Researcher: The target is an exonuclease domain-containing protein from Mytilus, possibly a single domain: MWDEKIQPIHVMPLQPITPGASKVTGLTRIGNVLYRNGTPVPYQNKEECLKEFISWLPENAVLFGHNIKSFDTKIIIQALTEEDLLNGFKAKCNGFVDTLHVFRAAYPERKSEKKSFKQEELVKDFLGENFTYDAHNALGDVLALQELFGKAGFSLAHLQPHSFSVDFAYQTLINIEISNTNYESLKLLPISAGMTKKMAKSGLNIQHLKLAFRRGGVDGVCNVMSEENNGKVRVTKNKRF

The starting design is a 66-residue minibinder: MDDDDRDDDDDDDDDDDDDDAFLAAPPPFPDDLDGLELAFFSSRPGELVAKTPRGDVFILFFDGRR

A model of the two together, with the target as the first chain:
Amino acid sequence: MWDEKIQPIHVMPLQPITPGASKVTGLTRIGNVLYRNGTPVPYQNKEECLKEFISWLPENAVLFGHNIKSFDTKIIIQALTEEDLLNGFKAKCNGFVDTLHVFRAAYPERKSEKKSFKQEELVKDFLGENFTYDAHNALGDVLALQELFGKAGFSLAHLQPHSFSVDFAYQTLINIEISNTNYESLKLLPISAGMTKKMAKSGLNIQHLKLAFRRGGVDGVCNVMSEENNGKVRVTKNKRF
Amino acid sequence: MDDDDRDDDDDDDDDDDDDDAFLAAPPPFPDDLDGLELAFFSSRPGELVAKTPRGDVFILFFDGRR
Repeated sequence: MWDEKIQPIHVMPLQPITPGASKVTGLTRIGNVLYRNGTPVPYQNKEECLKEFISWLPENAVLFGHNIKSFDTKIIIQALTEEDLLNGFKAKCNGFVDTLHVFRAAYPERKSEKKSFKQEELVKDFLGENFTYDAHNALGDVLALQELFGKAGFSLAHLQPHSFSVDFAYQTLINIEISNTNYESLKLLPISAGMTKKMAKSGLNIQHLKLAFRRGGVDGVCNVMSEENNGKVRVTKNKRF
Repeated sequence: MDDDDRDDDDDDDDDDDDDDAFLAAPPPFPDDLDGLELAFFSSRPGELVAKTPRGDVFILFFDGRR
């Protein structure tokens, strides 16, 4: 059943809206007036908008989304952190479930059959090729996901392994930022971009390599690169590295 | 192979997920999901939407910058 309370909220940015952002969003700012597609709209600052989102959430909320672990949670957690609202969010939201991983685990034959786990393709397969939705906006995404999820009928046992906390999402964001910084420090080394990315994601930067070399030469670096934790090798077991 | 400048995520291939097992295992998230209040959630450039199953909708428009 529809609850008829739909009130779109517009964020007034503190900085000028670039032409590129304006083309994608339809937002322009002229003085203290915000326009969407040429029409003046009411607005609030980012902090006020995020506080309204937190207020809107039910108690003990869990947010379900497709491929949100890699994308959507980064966006929302970063915004909440920047406004000092993460603790308020945690008081309402217990965490997230990424439906991409749920479908991947439940339907492994799709990978062997080279079928996509993109939401649009799952919708076609589960709801029928004649089911259509607006795949160009977030409202269309959530409406279609609700129908898809209802058709799939997953139990709690299907969902639980693919859930994650707000704290985990925050740590993932921090790890991405650290990885990017590490990558920049290693970028000048004469090694492949793939190897550099693996090193950066594992927590290594150029200072760690310099220290390892100072302590044990080439063998010191190889030991760091082949280190194991949680049953996984850091970068490579290849001694030629 | 020098020709790996394309990200496989554009092909909806899950081979390149963010599971970095060397640094951390994902923590278990609540002891059970039973009793939690579900909301559907999605974002796109300039949009953030959440919806409860009963029809409450939250929509936020922004300039798409991060």

How does it sit?

Modeller: All structures and outcomes here are model predictions, untested by experiment. The binder's first strand pairs backbone to backbone with the target's Val62 and Phe64, and its third with the target's Ile9 and Val11. Its middle strand touches the target's Trp56 and Val142, while its Arg44 forms a salt bridge with the target's Asp141. This design is our first template, meaning the best so far.

Researcher: The first trial puts glycine in place of Ala21, methionine in place of Leu33 and tyrosine in place of Phe41. These binder residues touch, respectively, the target's Lys232; Val97, Leu159 and Gln160; and Leu63, Asp72 and Ile76. Would dropping this variant mean missing a better binder?

Modeller: No, predicted binding is about the same, so the template stays. Gly21 only grazes Lys232, Met33 lies against the target's Leu156 and Gln160, and Tyr41 keeps the strand pairing. The changes seem mostly to trade contacts.

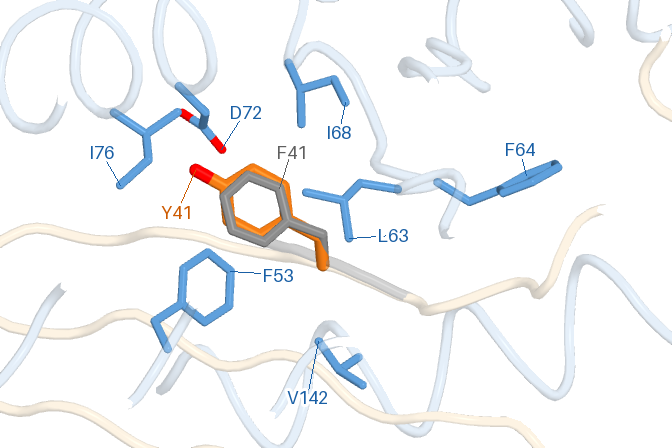
Tyrosine in place of Phe41 near the target's Leu63, Ile68 and Asp72, with the old side chain gray, the new orange and target residues blue. Throughout, dashed lines are the polar contacts of just the one model drawn; the text counts only contacts that most of the models share.

Researcher: Next come tyrosine in place of Phe22, arginine in place of Asp56 and tyrosine in place of Phe61. Phe22 rests on the target's Glu227 to Asn229 and Arg234, Asp56 near its Asp3 and Trp56, and Phe61 on its Pro8, His10 and Arg36. Is the interaction likely to be reinforced?

Modeller: Yes, reinforcement is predicted, and this becomes the template. Tyr22 adds a hydrogen bond to Arg234, and Tyr61 keeps the old contacts. Arg56 hydrogen-bonds to the target's Trp56 backbone and removes a like-charge pairing with Asp3. That relief may help, but no substitution is isolated.

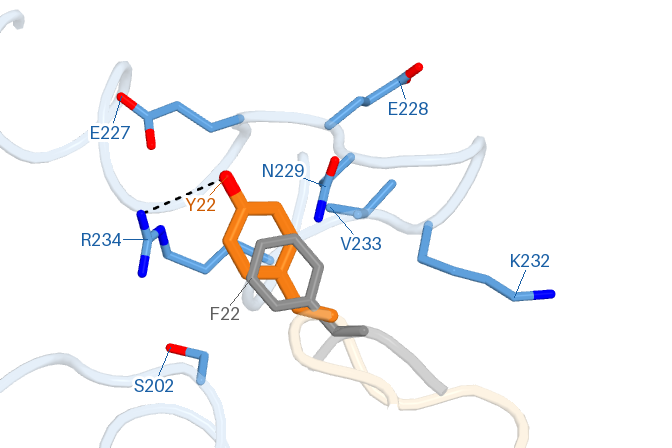
Tyrosine in place of Phe22, with the target's Glu227, Asn229 and Arg234.

Researcher: Take phenylalanine in place of Tyr22, serine in place of Asp31 and glycine in place of Asp63. Tyr22 bonds to the target's Arg234, loop residue Asp31 brushes its Gln160, and Asp63 touches its Pro13 and Ile17. Does the target get a stronger partner?

Modeller: No, an equivalent one is predicted, and the template stands. Phe22 loses the Arg234 hydrogen bond, while Ser31 and Gly63 make only glancing contact. The hydroxyl at position 22 therefore looks dispensable.

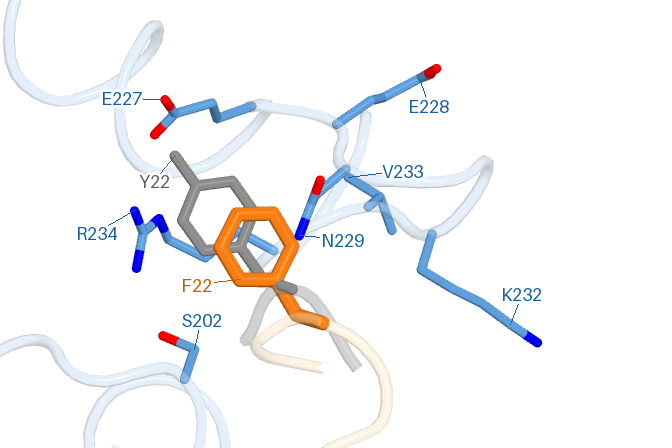
Phenylalanine in place of Tyr22, with the target's Asn229, Val233 and Arg234.

Researcher: What happens to binding with isoleucine in place of Pro27, a loop residue with no steady target contact in the template?

Modeller: Binding is predicted to improve, and this is the new template. The pose shifts, and Ile27 nestles against the target's Val62, Asn94, Gly95 and Ser163 to Ser165, its backbone hydrogen-bonding to Gln160 and Ser163. Isoleucine offers a branched hydrophobic side chain and the backbone NH that proline lacks, which probably suits this patch.

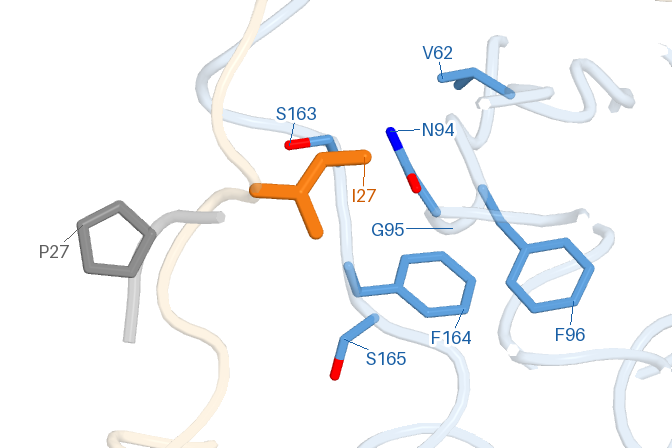
Isoleucine in place of Pro27 by the target's Val62, Asn94 and Phe164, with the old binder laid onto the new pose.

Researcher: What is the net effect of lysine in place of Asp19, lysine in place of Phe29 and glutamate in place of Asp63? In these loops, Asp19 grazes the target's His101, Phe29 covers its Leu156, Leu159, Gln160 and Ser163, and Asp63 skims its Pro13 and Ile17.

Modeller: A predicted net loss, so the template is kept. Glu63 rests on Pro13 and Ile17, but neither lysine holds a contact. The pose shifts, and the binder's Ile27 leaves the target's Val62. Removing a ring from the leucine patch is a plausible cause.

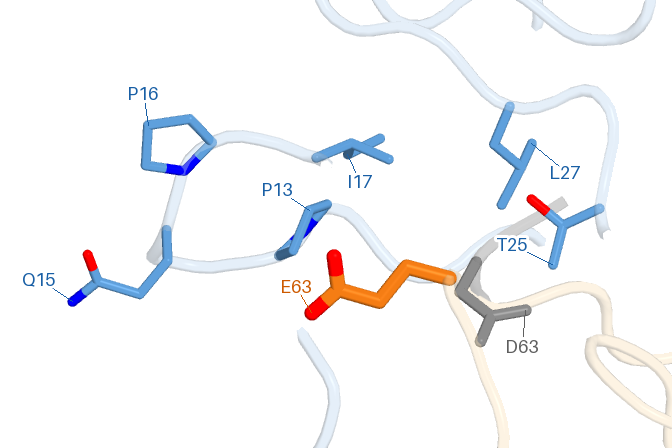
Glutamate in place of Asp63, with the target's Pro13 and Ile17.

Researcher: The first strand now takes isoleucine in place of Leu38, valine in place of Ala39 and valine in place of Ser43. Leu38 touches the target's Phe64 and Phe149, Ala39 its Trp56, and Ser43 its Asp72 and Ile75. Would skipping this trial forfeit a better binder?

Modeller: Yes, it is predicted to bind better and becomes the template. The pose shifts; Ile38 and Val43 retain their partners, while Val39 also reaches the target's Pro58 and Leu63. All three are beta-branched and favor strands, so together they may steady the pairing.

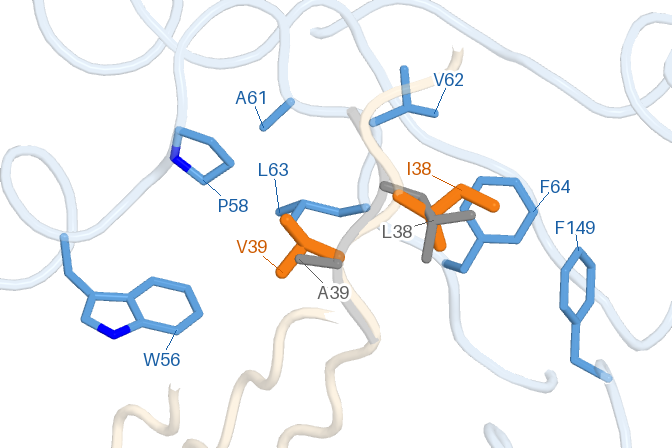
Valine in place of Ala39 and isoleucine in place of Leu38, with the target's Trp56, Leu63, Phe64 and Phe149.

Researcher: Is asparagine in place of Asp16, a loop residue without lasting target contact, likely to strengthen the interaction?

Modeller: No, it is expected to stay as it is, and so does the template. Asn16 finds no partner either, so this charge probably matters little.

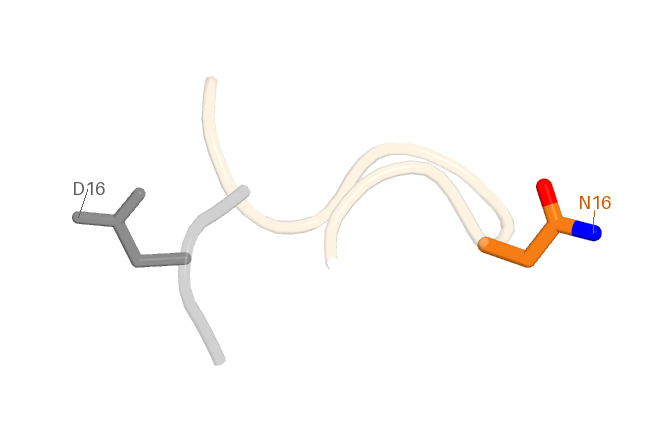
Asparagine in place of Asp16, with the old binder laid onto the new pose and no target residue close enough to draw.

Researcher: Consider proline in place of Ala50, leucine in place of Lys51 and methionine in place of Arg66. In the middle strand, Ala50 touches the target's Trp56 and Lys51 hydrogen-bonds to its Gln146. Terminal Arg66 forms a salt bridge with its Glu82. Is this a stronger partner?

Modeller: No, a far weaker one is predicted, and the template remains. The new residues all find hydrophobic contacts, but the salt bridge goes, as do the hydrogen bonds to Gln146 from the binder's Lys51 and Pro53. Proline may also distort the strand, though the causes cannot be separated.

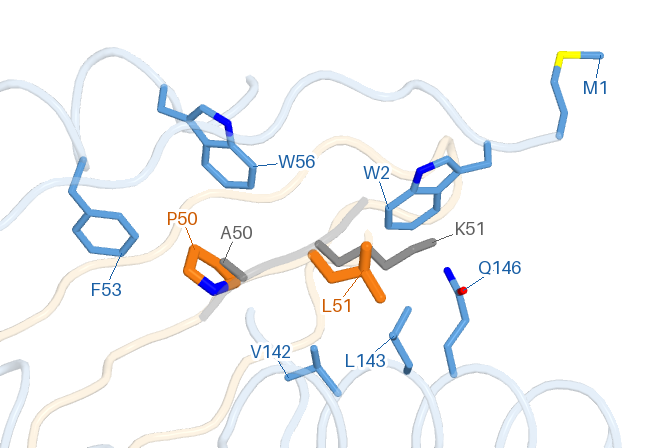
Leucine in place of Lys51 and proline in place of Ala50, with the target's Trp56, Val142 and Gln146.

Researcher: How does binding respond to threonine in place of Ile59, which touches the target's Ile6 and Pro8 from the third strand?

Modeller: Predicted binding stays level, leaving the template unchanged. Thr59 loses Ile6 but keeps Pro8 and the backbone pairing with the target's Ile9, which may be what counts here.

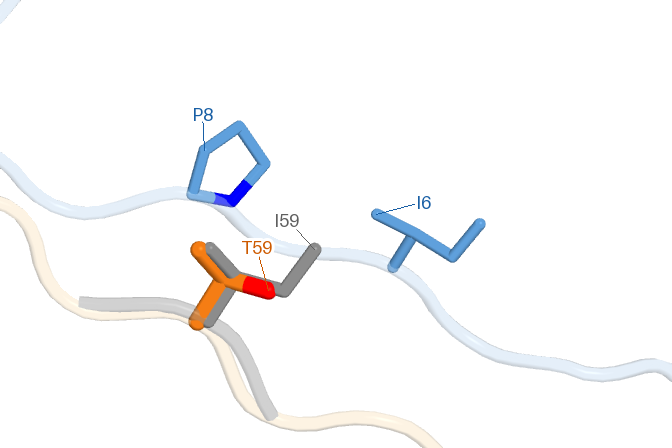
Threonine in place of Ile59, with the target's Ile6 and Pro8.

Researcher: Loop residue Leu23 leans on the target's Phe168. What is the net effect of arginine in place of Leu23?

Modeller: No net effect is predicted, so we keep the template. Arg23 hydrogen-bonds to the target's Pro161 backbone but sits near its positively charged Lys69, perhaps cancelling any gain.

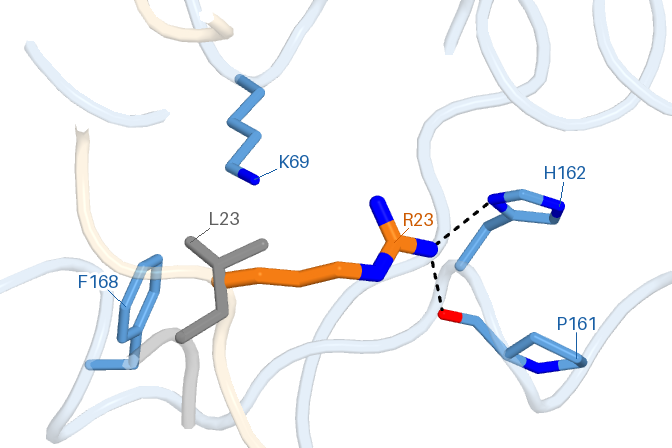
Arginine in place of Leu23, with the target's Lys69, Pro161 and Phe168.

Researcher: Another trial has tyrosine in place of Asp2, asparagine in place of Phe29 and isoleucine in place of Pro45. Asp2 has no steady partner, Phe29 covers the target's Leu156 and Leu159, and Pro45 brushes its Val24 and Thr25. Would discarding it lose a better binder?

Modeller: No, predicted binding declines, and the template holds. Ile45 touches Val24, but Tyr2 and Asn29 hold nothing, and the binder's Ile27 loses the target's Val62 and Asn94. Again, a polar residue at position 29 accompanies a loosened loop.

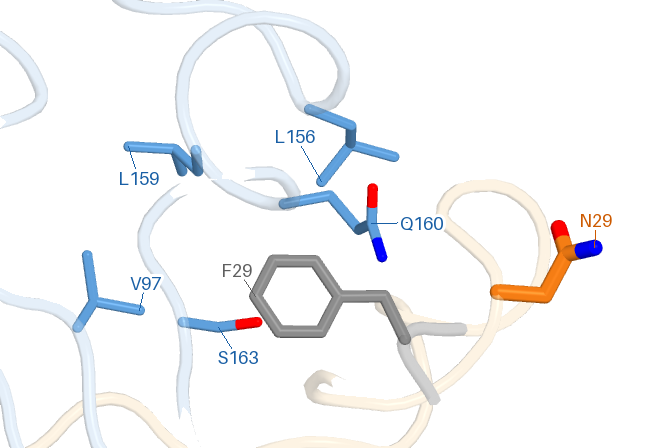
Asparagine in place of Phe29, with the target's Leu156, Leu159 and Gln160.

Researcher: Are tryptophan in place of Asp16, histidine in place of Glu47 and valine in place of Arg56 likely to reinforce the interaction? Asp16 is unengaged, Glu47 meets the target's Asn137 and Ala138, and Arg56 bonds to the target's Trp56 backbone.

Modeller: No, they are predicted to undermine it, so the template stays. Trp16 reaches the target's Lys69 and Phe168, His47 keeps the old contacts, and Val56 pairs with the target's Lys5 and Gln7 instead. The pose shifts and the binder's Pro53 loses its bond to the target's Gln146, which may outweigh the gains.

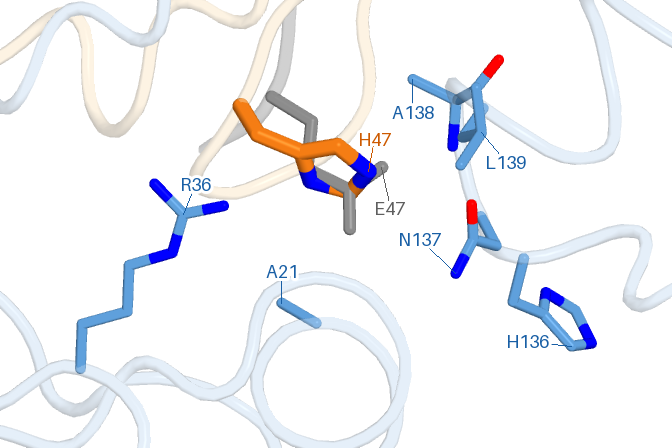
Histidine in place of Glu47, with the target's Asn137 and Ala138.

Researcher: Does methionine in place of Leu23, on the target's Phe168, make a stronger partner?

Modeller: No, a comparable one is predicted, and the template is retained. Met23 only skims Phe168, suggesting that this contact contributes little.

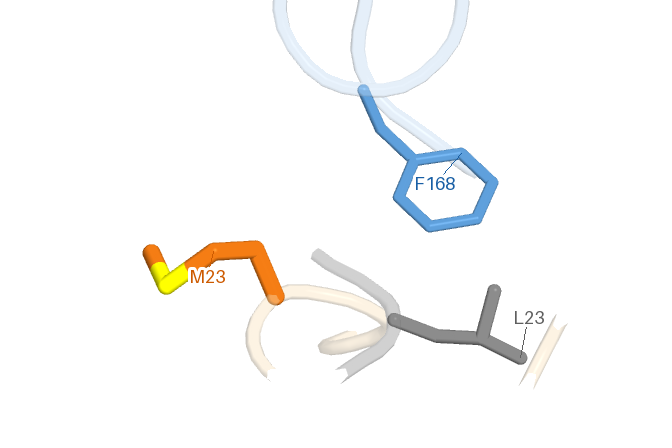
Methionine in place of Leu23 by the target's Phe168, with the old binder laid onto the new pose.

Researcher: What happens with glutamine in place of Val57, lysine in place of Tyr61 and histidine in place of Arg66? Val57 touches the target's Trp2 and Ile6, Tyr61 pairs with its Ile9 and Val11, and Arg66 bridges to its Glu82.

Modeller: Binding is expected to stay level, and the template stands. Gln57 makes a backbone hydrogen bond to the target's Trp56, but the pose shifts, Lys61 loses the pairing and His66 the salt bridge. The contacts don't explain this tolerance.

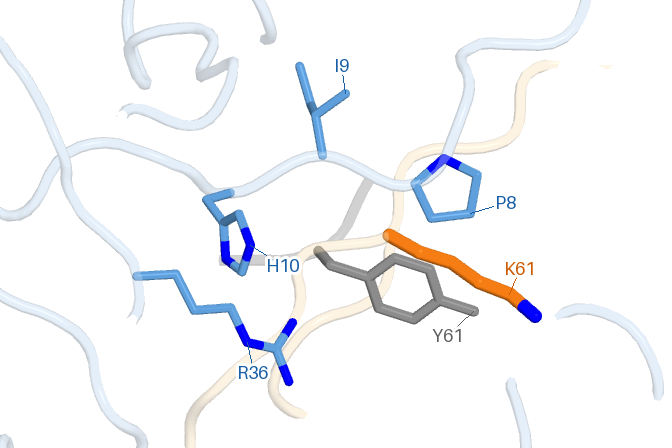
Lysine in place of Tyr61, with the target's Pro8, His10 and Arg36.

Researcher: What is the net effect of asparagine in place of Asp8, methionine in place of Phe29 and isoleucine in place of Val57? Asp8 is unengaged, Phe29 covers the target's leucine patch, and Val57 touches its Trp2 and Ile6.

Modeller: None is predicted, so the template is unchanged. Asn8 stays free, Ile57 keeps Ile6, and Met29 holds the target's Leu156 and Gln160. Position 29 seems to need hydrophobic bulk, though not necessarily a ring.

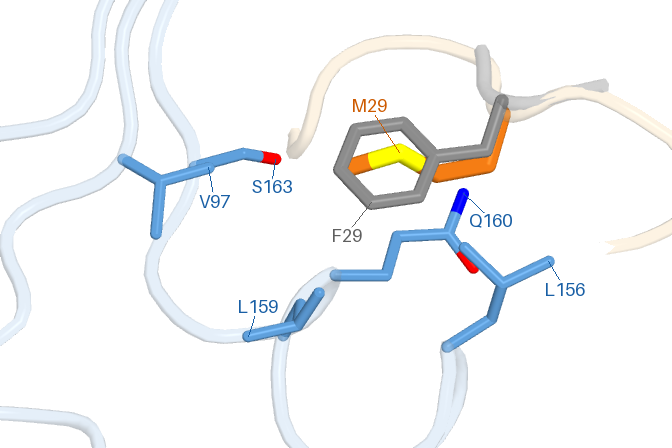
Methionine in place of Phe29, with the target's Leu156 and Gln160.

Researcher: Which design comes out best?

Modeller: The template from the sixth trial, predicted to bind far better than the start, with a confidently modelled interface. It carries Tyr22, Ile27, Ile38, Val39, Val43, Arg56 and Tyr61: MDDDDRDDDDDDDDDDDDDDAYLAAPIPFPDDLDGLEIVFFSVRPGELVAKTPRGRVFILYFDGRR

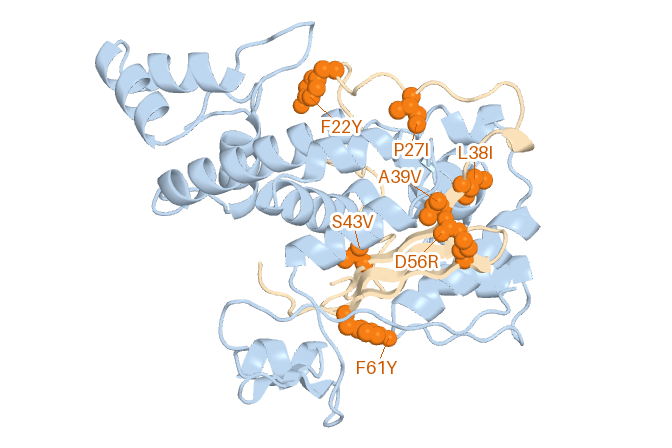
The final complex, with the target pale blue, the binder pale orange and side chains that differ from the start as orange spheres.

Researcher: What does this target want from a binder?

Modeller: The predictions favor a strand paired with the target's Val62 and Phe64, with beta-branched hydrophobic residues at binder positions 38, 39 and 43. They favor isoleucine at 27, the only gain traced to a single substitution, and a large hydrophobic residue at 29, against the target's Leu156. Arginine at 56 and hydrogen bonds to the target's Gln146 look worth keeping. The binder's Phe40 and Phe58 pack against target aromatics and its Arg44 bridges to the target's Asp141, but none was varied. Binder positions 23 and 59 appear tolerant. Avoid polar residues at 29 and proline in the middle strand, bearing in mind that both warnings come from combined substitutions.